# Substitutions in a minibinder against ribosomal protein bL17

The target was large ribosomal subunit protein bL17 from Desulfovibrionales.

Target sequence: MRHSNSGKKLGRTPSHRKALFRNLAKALLTHGKIRTTEIKAKELRRVVEPLITLALRNDLHARRQAYSVLGSHQLVKRLFDEIGPAFVGVPGGYTRVVKLGQPRRGDCAPLAIIEFTRTVAASEAAAAPAEAE

Starting binder: QTYQELKREFEQYREELEEIIEAYAEGGDTSRLRRLLRRLRLSDQEAIYFKRYMVNVMAEEEEQAEDEEERERLDEKYDALLDLFKRIWRELQ

Nothing here was measured: the structures and the effects on binding are all computational predictions.

## 1. Y78G

Binder Y78, on helix 4, rested against target L60. Given Y78G, the mutant was expected to bind about as well as the starting binder, which remained the working design. Glycine only grazed L60, so the tyrosine ring probably contributed little.

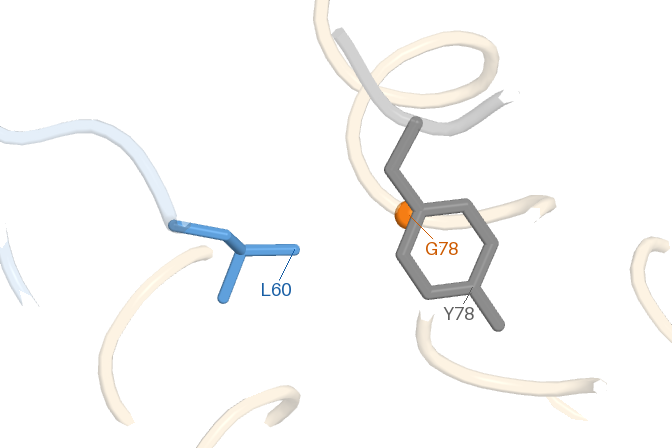
Y78G beside target L60, with the old side chain in gray, the new residue in orange and the target in blue. These views use one predicted model apiece and draw its polar contacts as dashes; the description keeps to bonds found in a majority of the models.

## 2. V55N

Binder V55, on helix 3, nestled against target D59, L60 and R63. Calculations indicated that V55N disfavored complex formation, and valine stayed. The mutant could not be placed reliably on the target. A plausible reason is that burying an amide in place of a small hydrophobic group costs hydration, which only well-placed hydrogen bonds can repay.

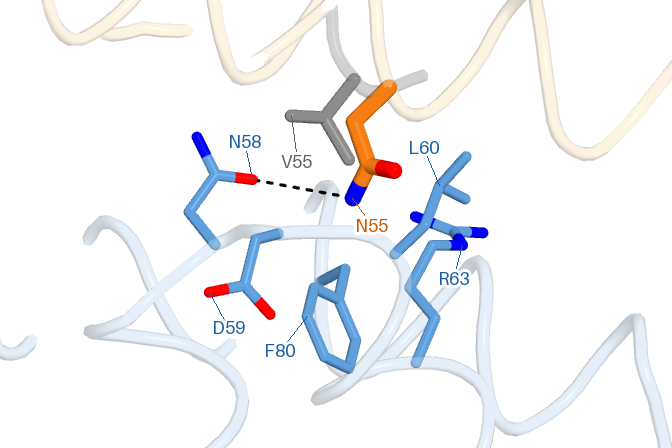
V55N among target N58, D59, L60, R63 and F80.

## 3. Y49N

Binder Y49, on helix 3, made only glancing contact with target V88. Carrying Y49N, the binder was predicted to interact more weakly than the working design, and no dependable binding arrangement emerged. So light a contact does not explain the loss, although asparagine is a poor helix former and may have unsettled helix 3.

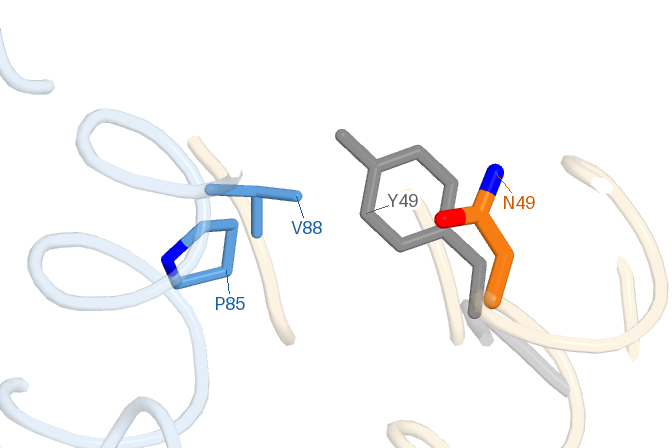
Y49N overlaid on the earlier design's pose, with target P85 and V88.

## 4. N56D

Binder N56, on helix 3, hydrogen-bonded to target R63 and D81. The substitution N56D worsened predicted binding and left the mutant's position uncertain. Asparagine can both donate and accept hydrogen bonds, which suits a spot between a basic and an acidic residue. Aspartate has nearly the same shape but lacks the donor, and its charge probably repelled D81.

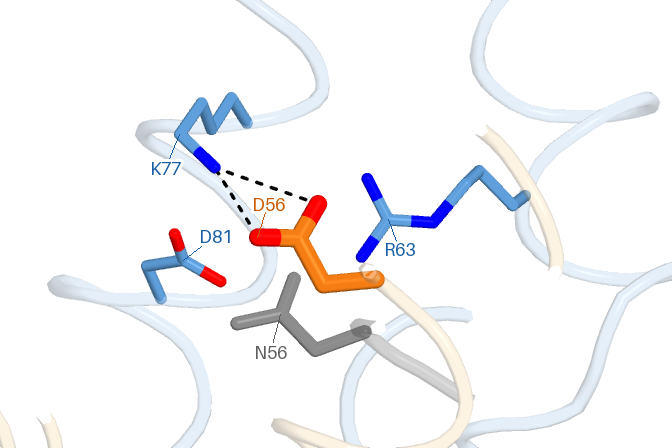
N56D with target R63, K77 and D81.

## 5. Y3T

Binder Y3, on helix 1, hydrogen-bonded to target D81 and lay against both D81 and P85. In the presence of Y3T, modelled binding appeared diminished, so tyrosine was retained. The new contacts could not be assigned with confidence. Threonine also has a hydroxyl, but was likely too short to reach D81 or cover P85 as the ring had.

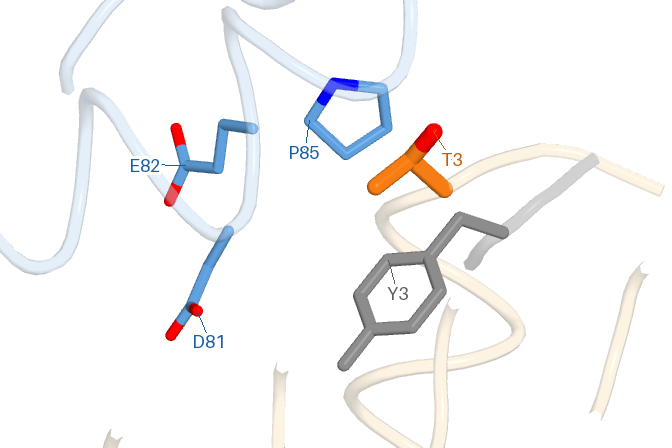
Y3T with target D81, E82 and P85.

## 6. Y78R

This mutant put arginine in place of binder Y78, the helix 4 neighbor of target L60. Given Y78R, it was expected to fall short of the working design in binding, and it yielded no trustworthy complex. Since glycine had been tolerated here, losing the ring was an unlikely cause. More probably, a long, positive side chain was unwelcome beside target L60 and R64.

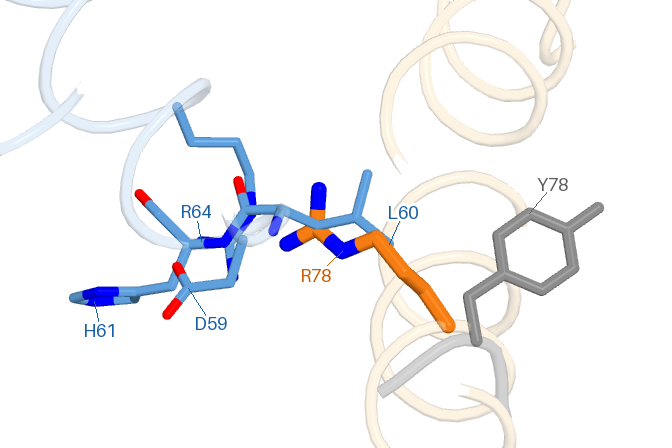
Y78R overlaid on the earlier design's pose, with target D59, L60, H61 and R64.

## 7. D75E

Binder D75, on helix 4, sat against target R64 and formed a salt bridge with it. Calculations indicated that D75E was roughly neutral toward complex formation, and it was not adopted. Glutamate kept the bridge and also reached target L60, while binder N56 lost its hydrogen bond to target D81. The gain and the loss may have offset each other.

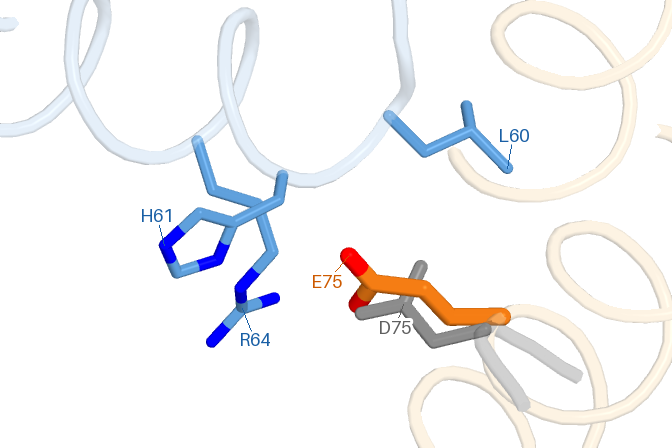
D75E with target L60, H61 and R64.

## 8. D79P

Binder D79, within helix 4, just brushed target L60. Carrying D79P, the binder formed a weaker predicted interaction than the working design, with no well-defined placement. The backbone was the likely problem: proline lacks the amide hydrogen that a helix needs, and could have bent the segment facing target L60 and R64.

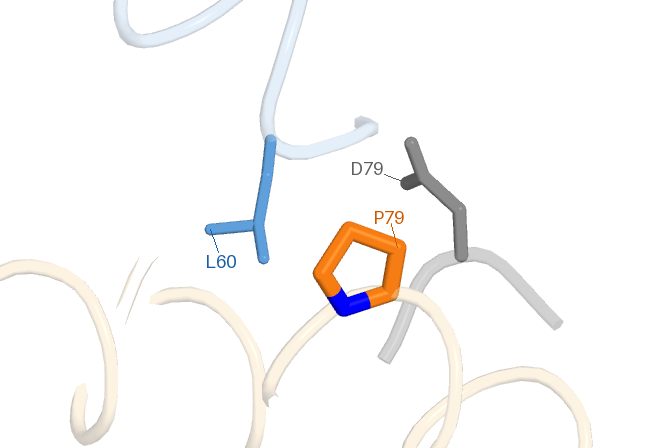
D79P beside target L60.

## 9. D75F

Here phenylalanine replaced binder D75, the helix 4 residue salt-bridged to target R64. D75F greatly improved predicted binding, and this mutant became the working design.

The ring lay across target L60, H61 and R64, and binder E72 picked up a salt bridge to R64. This patch apparently rewarded broad nonpolar coverage: leucine, a histidine ring and the long arginine side chain all offer surfaces for an aromatic group. With E72 supplying the negative charge, giving up the aspartate probably cost little.

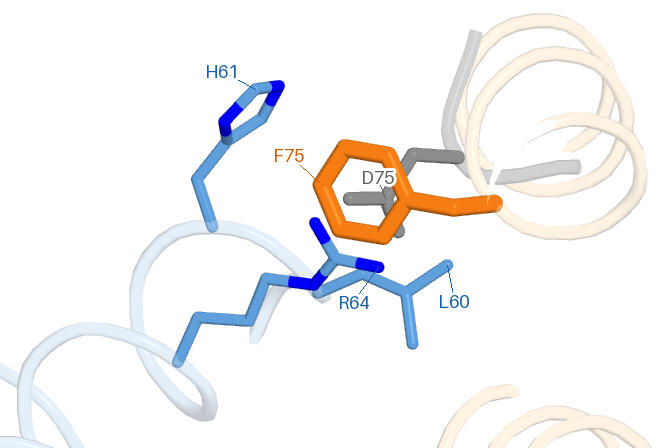
D75F with target L60, H61 and R64.

## 10. V55N alongside F75

In the working design, now containing F75, binder V55 touched target N58, D59 and R63. In the presence of V55N, computed binding appeared sharply diminished. As before, the mutant had no reliable position on the target. The added packing on helix 4 seemingly could not make up for a polar amide at this spot on helix 3.

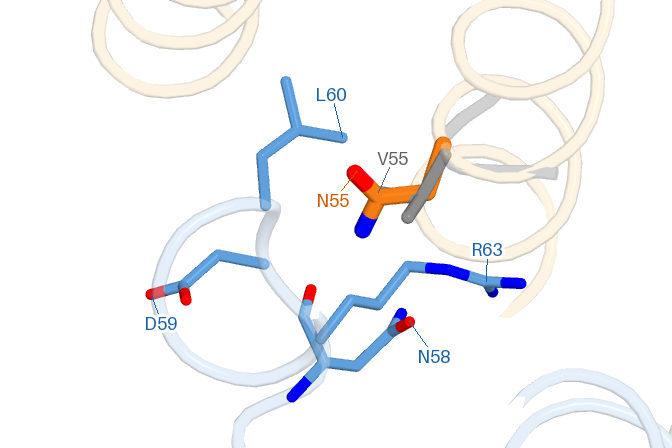
V55N overlaid on the earlier design's pose, with target N58, D59, L60 and R63.

## 11. R52S

Binder R52, on helix 3, hydrogen-bonded to the backbone of target A55 and F80 and leaned on target N58 and P85. Given R52S, the mutant was expected to fall far short of the working design in binding. Serine scarcely reached N58, and binder V55 lost its contact with target D59. The site probably needed a side chain large enough to span the gap to the target.

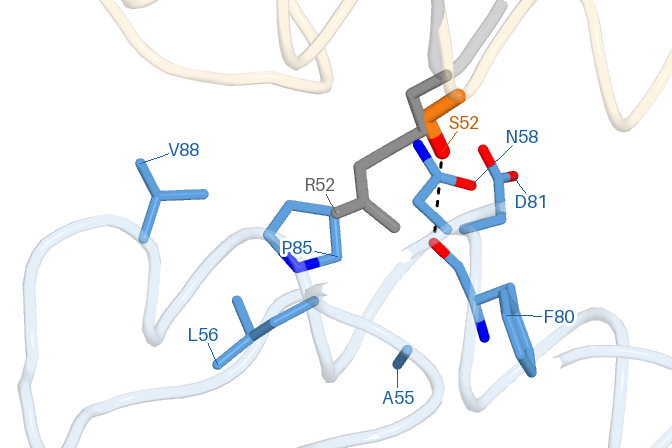
R52S with target A55, N58, F80 and P85 among the surrounding residues.

## 12. V55R

Arginine was next to replace binder V55, which sat against target N58, D59 and R63. Calculations indicated that V55R strongly disfavored complex formation, and they gave no convincing bound structure. Although arginine could in principle pair with D59, it was likely too bulky here and brought a like charge toward R63. Together with V55N, this suggested a preference for a compact, nonpolar residue.

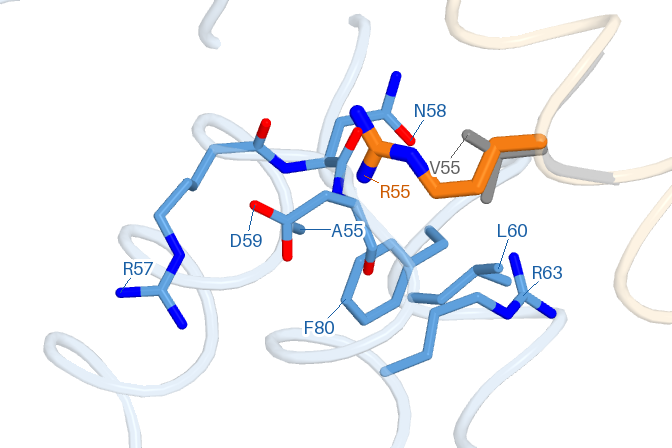
V55R overlaid on the earlier design's pose, with target residues including N58, D59, L60 and R63.

## 13. A59W

Binder A59, on helix 3, touched target R63. Carrying A59W, the binder formed a predicted interaction that roughly matched that of the working design, so alanine stayed.

Tryptophan spread over target R63, R64, Y67, H73 and V76, and binder V55 gained contact with target L60. However, binder K51 lost its hydrogen bond to the backbone of target N58. Fitting the large ring may have shifted the helix enough to cancel the benefit of the extra surface.

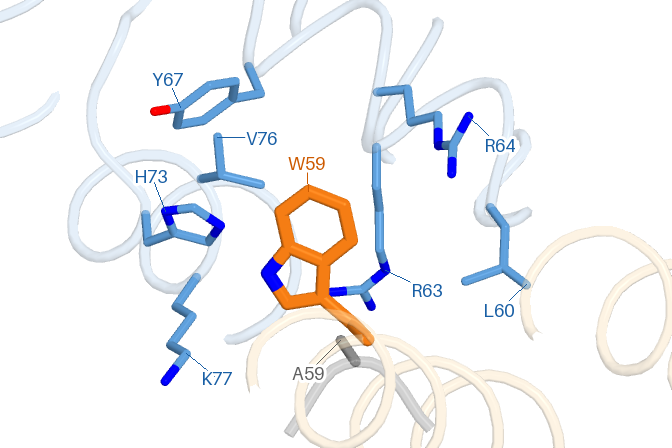
A59W with target residues including R63, R64, Y67, H73 and V76.

## 14. F75T

Binder F75, on helix 4, covered target L60, H61 and R64. The substitution F75T made predicted binding much worse.

Threonine hydrogen-bonded to R64 but did not reproduce the ring's packing. Binder L82 lost contact with target L60 as binder E62 gained it, and binder R71 came up against target R64, putting positive charges close together. The new hydrogen bond was apparently poor compensation for the lost coverage and possible repulsion.

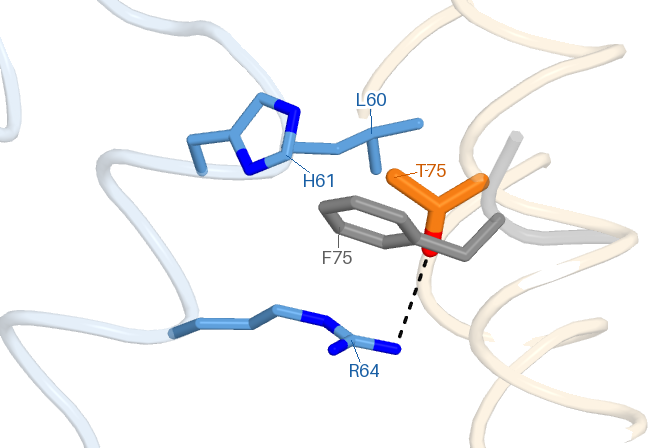
F75T with target L60, H61 and R64.

## 15. I48K

Binder I48, on helix 3, had only marginal contact with target N58. In the presence of I48K, modelled binding appeared essentially unaffected, and the substitution was not carried forward. Lysine found no lasting partner on the target. Presumably this position was peripheral enough for a charged side chain to remain in solvent.

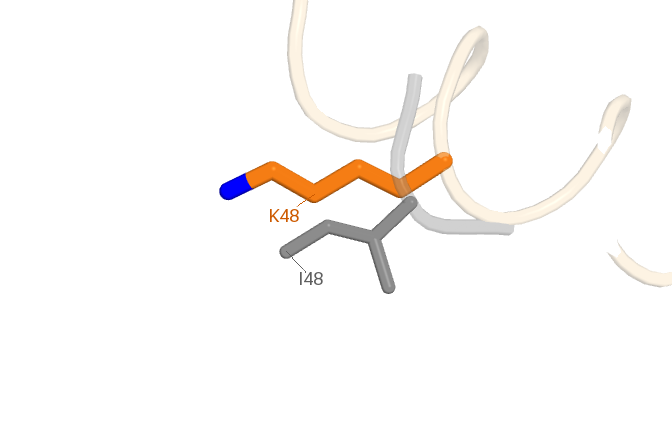
I48K, with no target residue near enough to be drawn.

## 16. F75A

This mutant trimmed binder F75, which lay over target L60, H61 and R64, to a methyl group. Given F75A, it was expected to bind far less well than the working design. Alanine hardly touched R64, and binder V55 lost its packing against target R63. Because alanine is both nonpolar and a good helix former, the result pointed to the ring's size and reach as the source of its value, beyond simply removing the original charge.

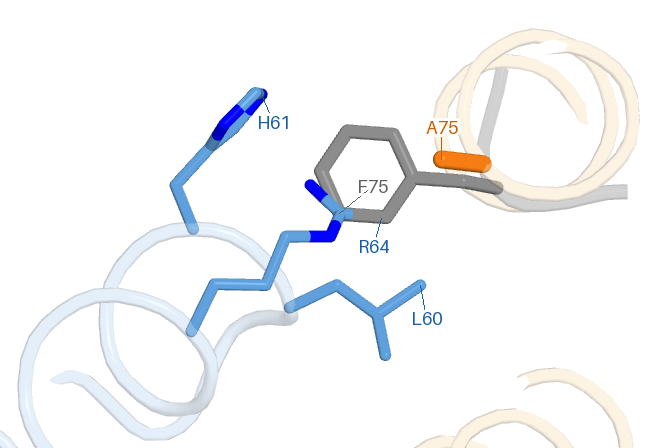
F75A with target L60, H61 and R64.

## 17. R52Y

Tyrosine replaced binder R52, which had bonded to the backbone of target A55 and F80 and contacted target N58 and P85. Calculations indicated that R52Y strongly favored complex formation, and it joined F75 in the working design.

Y52 kept the hydrogen bond to the A55 backbone, gave up the one to F80, and fitted against target A55, N58, G84, P85 and V88. Binder Y49 also settled onto P85 and V88, while binder V55 lost contact with target D59 and R63. Tyrosine probably suited the site because it offered the reach that serine lacked, a hydrogen bond donor at its tip, and a rigid ring for the largely nonpolar surroundings.

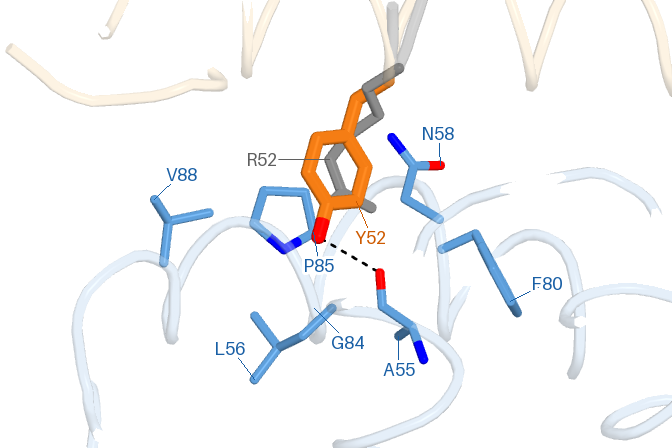
R52Y with target residues including A55, N58, G84, P85 and V88.

## 18. E62K

Binder E62, on helix 3, formed a salt bridge with target R64 in the working design. Carrying E62K, the binder was predicted to interact about as strongly as before, and glutamate was kept. Lysine made no persistent contact with the target. The bridge was apparently dispensable, perhaps because binder E72 also paired with R64 and the flexible lysine could turn away.

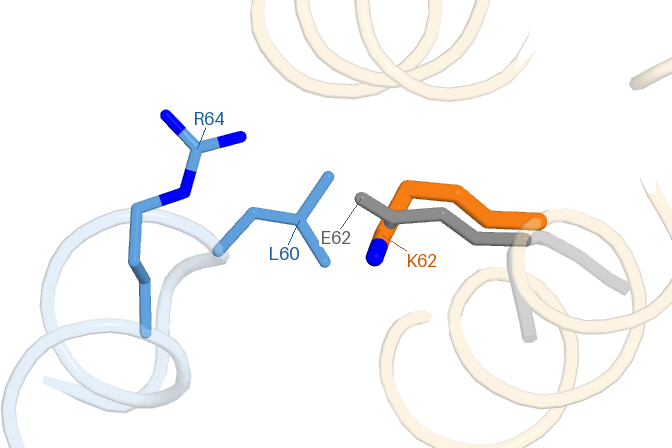
E62K with target L60 and R64.

## The final design and what the target favors

The best design overall carried D75F and R52Y, and was predicted to bind far better than the starting binder, with a confidently modelled interface.

Final binder: QTYQELKREFEQYREELEEIIEAYAEGGDTSRLRRLLRRLRLSDQEAIYFKYYMVNVMAEEEEQAEDEEERERLFEKYDALLDLFKRIWRELQ

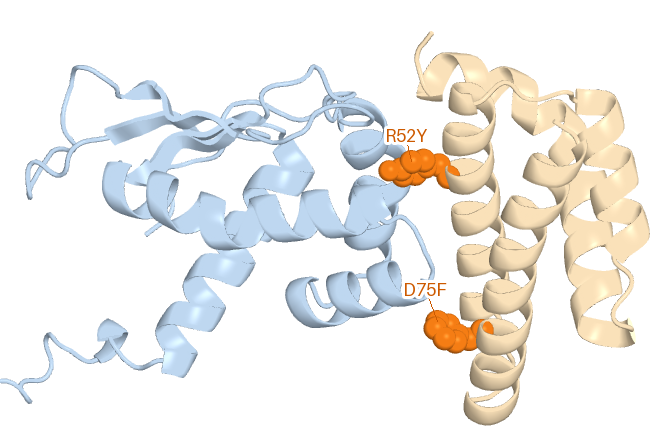
The final complex, with the target in pale blue, the binder in pale orange and the side chains that differ from the start as orange spheres.

The predictions favored aromatic side chains at binder positions 75 and 52: phenylalanine to cover target L60, H61 and R64, and tyrosine to reach the backbone of target A55 while packing around G84, P85 and V88. They also favored keeping binder Y49 next to the latter patch and a compact, nonpolar valine at binder position 55. Around target D81, the preferred arrangement was the neutral amide of binder N56 and the ring and hydroxyl of binder Y3. Binder Q4 and K7 also engaged D81, but were never varied.

Predicted binding suffered with small residues at binder positions 3, 52 or 75, asparagine at 49 or 55, arginine at 55 or 78, a negative charge at 56, and proline at 79 in helix 4. The binder tolerated I48K, A59W, E62K and Y78G in the backgrounds tested, without benefit. Neither a larger contact surface nor a salt bridge was therefore a dependable guide by itself. The computed gains came where an aromatic ring fitted the local surface and the target's nearby polar groups largely kept their partners.